A glutamate in an exposed loop sat at the heart of this site on a leucine-rich repeat protein from Brachyspira, where both chains of an antibody Fv converged on it. Every structure here was modelled, and every effect on binding came from a calculation on the interface, not from an experiment.

Target: MKLPNNLETIPDSMLESCGSINTITIPASVKKIENSVFFYCKNFENIRFLNGNLQSMTVGKDIFAGCPLKNVYIPKNSSASDEEWRNTLGIKSTVKIIRE

Starting Fv: VH: EVQLVESGGGLVQPGRSLKLSCLASGSTSSIKYMKWIRQAPGKGLEWVASISTSSGSTYYADTVKGRFTISRDNARNTLYLQMTSLRSEDTALYYCAARVLSEDLILKEFWGPGTVVTVSS VL: EIVLTQSPTTMAASPGEKVTLNCLASSSIYAITWYQQKSGASPKLWIYGTSDLASGVPNRFSGSGSGTSYSLAISSMEAEDVATYYCLHVTVYGLFTFGAGTKLELK

H: and L: mark the binder's heavy and light chains, and unprefixed residues belong to the target. Numbering is sequential along each chain, which makes that glutamate Glu16. The starting Fv served as the current lead until a candidate beat it.

## Candidate 1: Small side chains

Together, H:S57G, L:Y30G and L:G94A were computed to be unfavorable. The glycines gave up H:Ser57's hydrogen bond to Glu34 and L:Tyr30's packing against Met1. L:Ala94 settled against Pro11, apparently too little compensation.

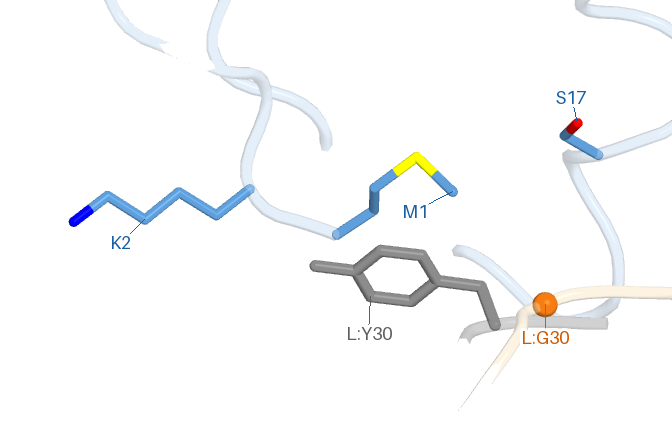
L:Y30G near Met1, Lys2 and Ser17, with the old side chain gray, the new one orange and target residues blue. The close-ups each come from a single predicted structure, whose polar contacts are dashed; the description keeps to bonds found in a majority of the models.

## Candidate 2: Moving an arginine

H:Y33R, H:R99L and L:Y30F were predicted to be tolerated, leaving the current lead in place. H:Leu99 could only pack against Glu16, but H:Arg33 took over the salt bridge and added another to Asp12. L:Phe30 kept Met1 and reached Ile21. Losses elsewhere, including H:Lys32's hydrogen bond to Ser36, may have offset these gains.

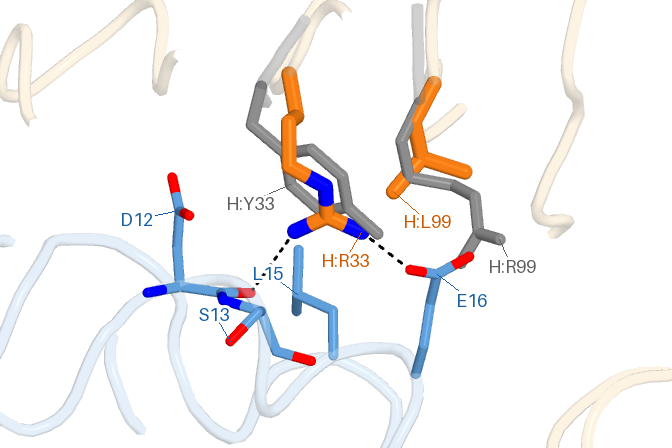
H:Y33R and H:R99L beside Asp12, Ser13, Leu15 and Glu16.

## Candidate 3: Around Glu16

The combination of H:R99M, L:G49Q and L:V90Y was predicted to be severely damaging. No reliable binding arrangement emerged, so the new contacts were unknown. Removing H:Arg99's salt bridge while putting a bulky ring where L:Val90 met Glu16 and Ser17 may have disrupted the center of the site.

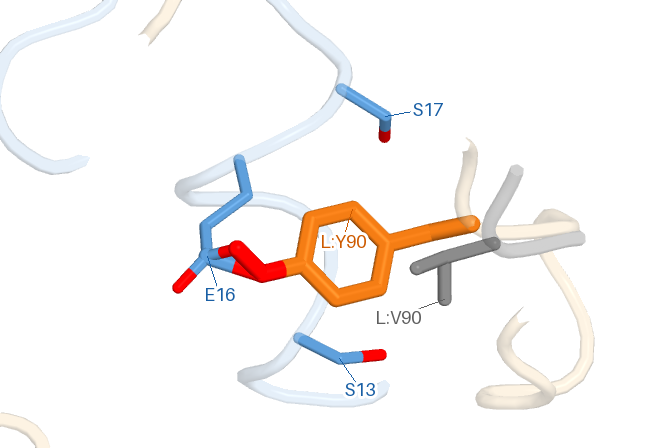
L:V90Y with Ser13, Glu16 and Ser17.

## Candidate 4: A ring in CDR-H3

Alone, H:R99F was computed to be roughly neutral and was not kept. The ring traded the Glu16 salt bridge for packing against Leu15 and Glu16, while H:Leu107 lost Leu15. In this setting, nonpolar contact seemed able to stand in for the charge pair.

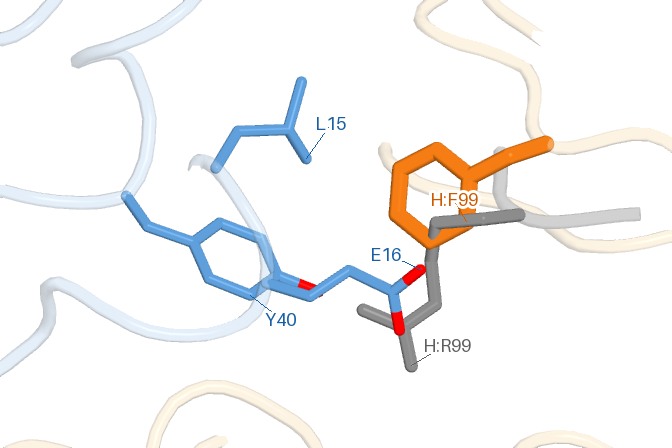
H:R99F among Leu15, Glu16 and Tyr40.

## Candidate 5: Arginine in CDR-L3

L:G94R was computed to be strongly unfavorable. The glycine had only grazed Pro11 and Ser13, and with arginine the complex could not be placed reliably. There may simply have been no room for a long side chain.

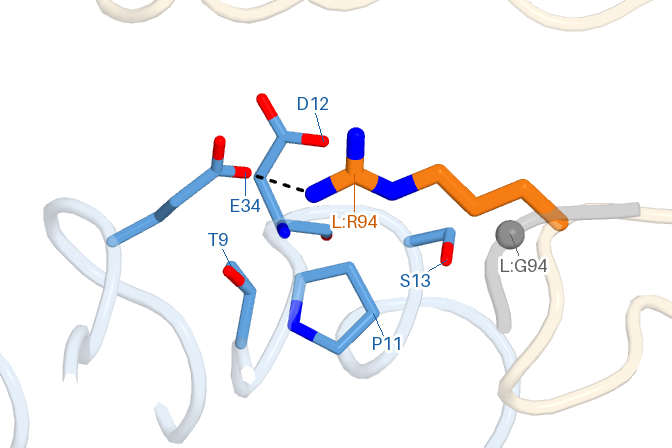
L:G94R near Pro11, Asp12, Ser13 and Glu34.

## Candidate 6: Two serines and a tyrosine

H:S55T, H:S57D and L:Y93G were predicted to be damaging as a set. H:Thr55 preserved the serine's contacts with Glu34. H:Asp57 formed a salt bridge with Lys32, but exchanged a hydrogen bond to Glu34 for a like-charge encounter. L:Gly93 surrendered the tyrosine's packing against Pro4 and Leu7 and its hydrogen bond to Asn6. Either sacrifice could have mattered.

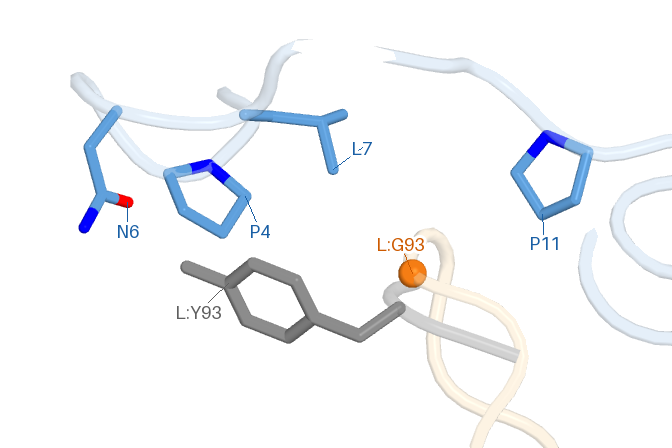
L:Y93G beside Pro4, Asn6, Leu7 and Pro11.

## Candidate 7: Beside the prolines

For H:Y59F, L:Y93M and L:G94N, the computed effect was very unfavorable. The original residues had lined the stretch from Pro4 to Ser13, and their replacements yielded no trustworthy complex. Crowding at L:94 would fit candidate 5, though the tyrosine edits could also have contributed.

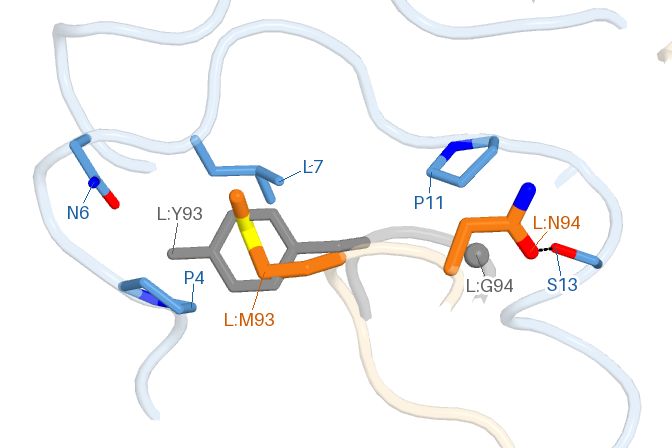
L:Y93M and L:G94N with Pro4, Asn6, Leu7 and Pro11.

## Candidate 8: A ring in CDR-H2

H:S52Y was predicted to be highly damaging. The serine had hydrogen-bonded to Asp12, whereas tyrosine left the binding geometry unresolved. A large ring probably could not fit where a compact hydroxyl had.

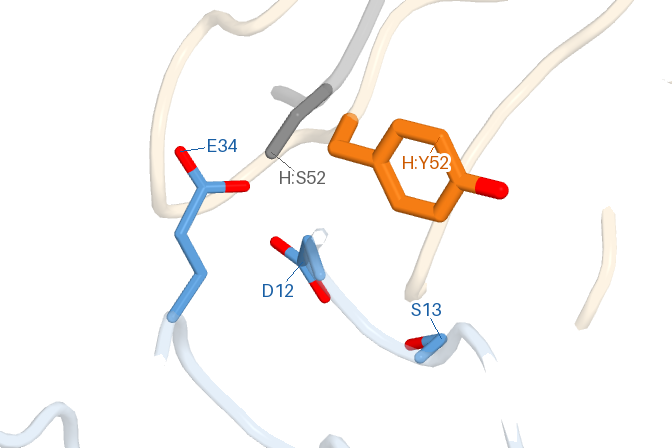
H:S52Y near Asp12, Ser13 and Glu34.

## Candidate 9: Reversing a charge

H:K32E was predicted to be advantageous, and this candidate became the current lead. Lysine's hydrogen bond to Ser36 gave way to packing against Asp12 and Asn35. In CDR-H3, H:Leu101 gained Leu15, and H:Leu105 reached Ala65 and Gly66. An acid beside Asp12 should be repelled, so the benefit may have come from this broader repacking.

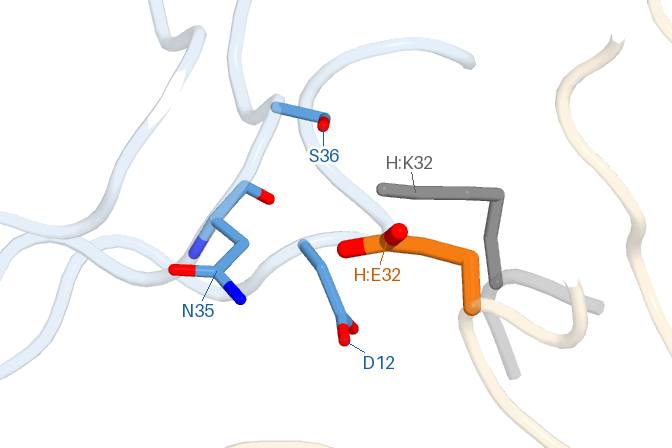
H:K32E beside Asp12, Asn35 and Ser36.

## Candidate 10: Both CDR1 loops

H:E32T, H:Y33D and L:Y30L were jointly computed to be unfavorable. H:Thr32 scarcely reached Asp12. H:Asp33 put a negative charge near that acid and lost the tyrosine's packing and its hydrogen bond to Glu16. L:Leu30 retained Met1 and Ile21, making the heavy-chain edits the likelier cause.

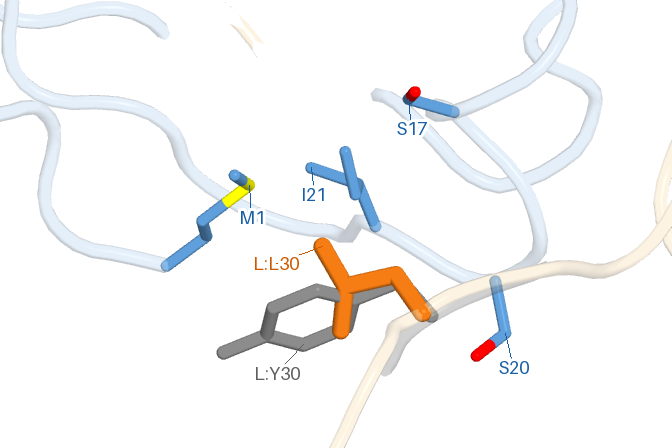
L:Y30L with Met1, Ser17, Ser20 and Ile21.

## Candidate 11: Revisiting H:Arg99

Repeated on the current lead, H:R99F was predicted to be severely damaging. The ring again lay against Leu15 and Glu16, and H:Lys35 even picked up a salt bridge to Glu16. However, contacts gained in candidate 9 vanished: H:Glu32 with Asp12, H:Leu101 with Leu15, and H:Leu105 with Ala65. The arrangement around H:Glu32 may have depended on the arginine, a reminder that tolerance can change with the background.

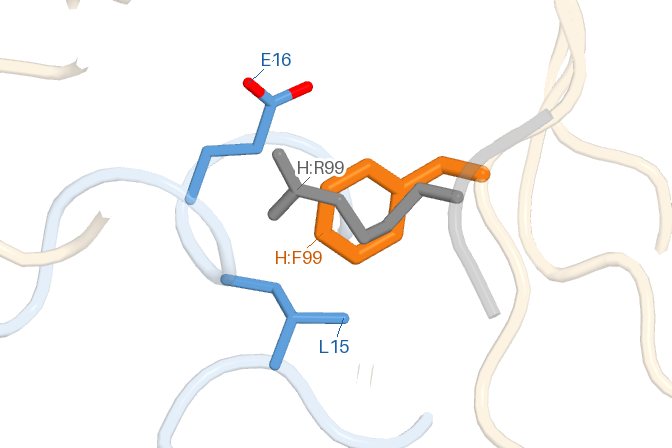
H:R99F next to Leu15 and Glu16.

## Candidate 12: Leucine to methionine

The conservative edit H:L101M was computed to be unfavorable. Methionine held Phe39 but lost Leu15, and H:Leu105 slipped off Ala65 and Gly66. Leucine's branched shape perhaps suited this hydrophobic patch better than a flexible chain.

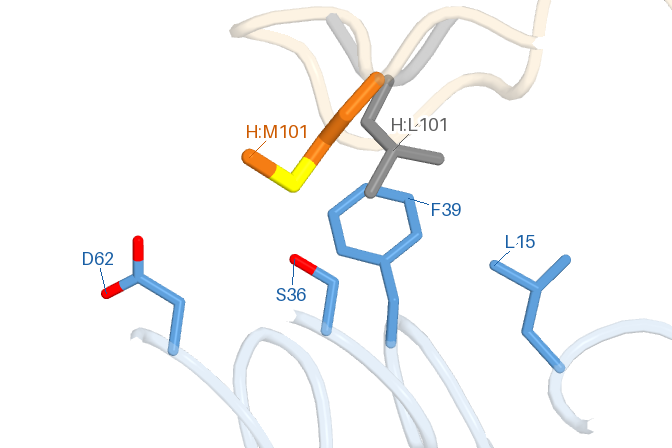
H:L101M among Leu15, Ser36, Phe39 and Asp62.

## Candidate 13: Glycine in CDR-H3

H:L105G was computed to be favorable and joined H:K32E in the current lead. The leucine's packing against Phe39, Tyr40, Ala65 and Gly66 largely disappeared, but the backbone of H:Glu103 gained a hydrogen bond to Tyr40. Glycine's flexibility may have let the loop settle more comfortably.

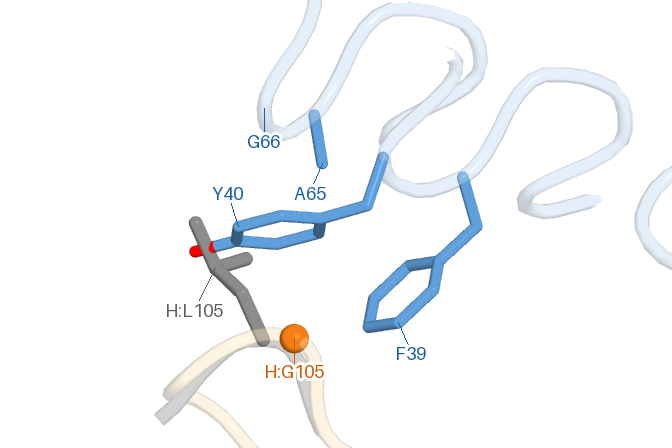
H:L105G near Phe39, Tyr40, Ala65 and Gly66.

## Candidate 14: Across the heavy-chain loops

Combining H:Y33L, H:S54P and H:L107V was predicted to be damaging. H:Leu33 only brushed Asp12 and Ser13 and could not hydrogen-bond to Glu16. The shorter H:Val107 lost Leu15 and Phe39, while H:Pro54, like the serine, made little contact. A new salt bridge from H:Arg99 to Asp12 apparently fell short of making up the difference.

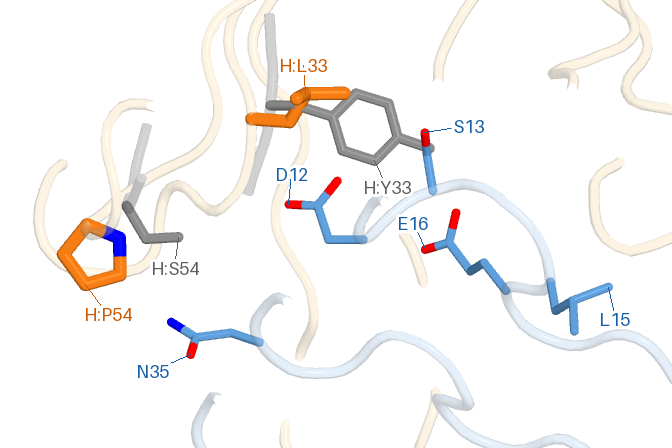
H:Y33L and H:S54P with Asp12, Ser13, Glu16 and Asn35.

## Candidate 15: Lysine in CDR-H1

By itself, H:Y33K was computed to be strongly unfavorable. Lysine formed a salt bridge with Asp12 but abandoned the ring's packing against Asp12 and Ser13. Hydrogen bonds to Glu16 from this position and from L:Thr33 disappeared too. Complementary charge seemed a poor substitute for fit.

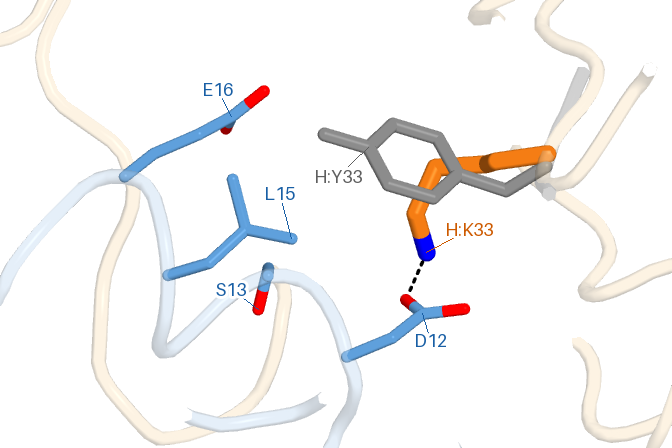
H:Y33K beside Asp12, Ser13, Leu15 and Glu16.

## Candidate 16: CDR-L1 and CDR-L3

L:I29V, L:V90K and L:T91S were predicted to be advantageous together, and all were kept. L:Val90 had touched Ser13, Glu16 and Ser17, whereas L:Lys90 formed a salt bridge with Glu16 and lay against Met14. L:Val29 and L:Ser91 only skimmed the target. H:Tyr33 lost its hydrogen bond to Glu16, while H:Ser54 gained one to Asp12. The new charge pair offered a plausible explanation, but no edit was tested alone.

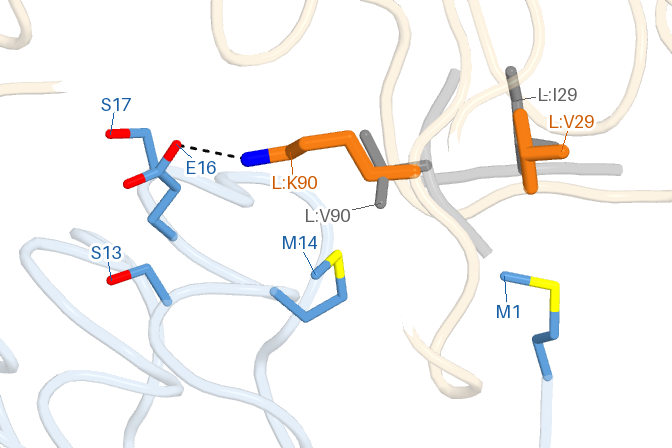
L:V90K and L:I29V near Met1, Met14, Glu16 and Ser17.

## What the predictions favored

Candidate 16 was the best overall, with predicted binding far better than that of the starting Fv. It carried H:K32E, H:L105G, L:I29V, L:V90K and L:T91S.

Final Fv: VH: EVQLVESGGGLVQPGRSLKLSCLASGSTSSIEYMKWIRQAPGKGLEWVASISTSSGSTYYADTVKGRFTISRDNARNTLYLQMTSLRSEDTALYYCAARVLSEDGILKEFWGPGTVVTVSS VL: EIVLTQSPTTMAASPGEKVTLNCLASSSVYAITWYQQKSGASPKLWIYGTSDLASGVPNRFSGSGSGTSYSLAISSMEAEDVATYYCLHKSVYGLFTFGAGTKLELK

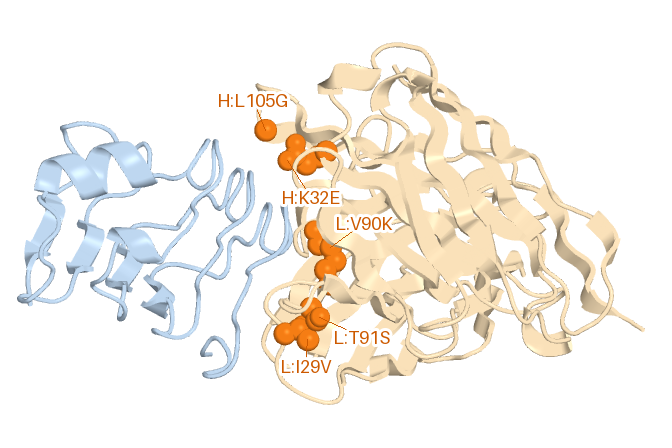
The final complex, with the target pale blue, the binder pale orange and side chains that differ from the start as orange spheres.

The predictions favored positive charge at Glu16, supplied by H:Arg99 and L:Lys90, and small hydrogen-bonding side chains facing Asp12, Glu34 and Asn35, supplied by serines at H:52, H:54, H:55 and H:57. Around this polar center they favored packing: H:Tyr33 against Ser13, H:Leu101 and H:Leu107 against Phe39, and L:Tyr30, L:Val92 and L:Tyr93 along the target's N-terminal stretch. Glutamate was preferred over lysine at H:32, and glycine over leucine at H:105.

They argued against bulk at H:52 or L:94, lysine at H:33, methionine at H:101, and replacing H:Arg99 with phenylalanine once H:Glu32 was present. Charge matching alone was an unreliable guide, and the modelled interface seemed to reward a charged side chain when it also packed well.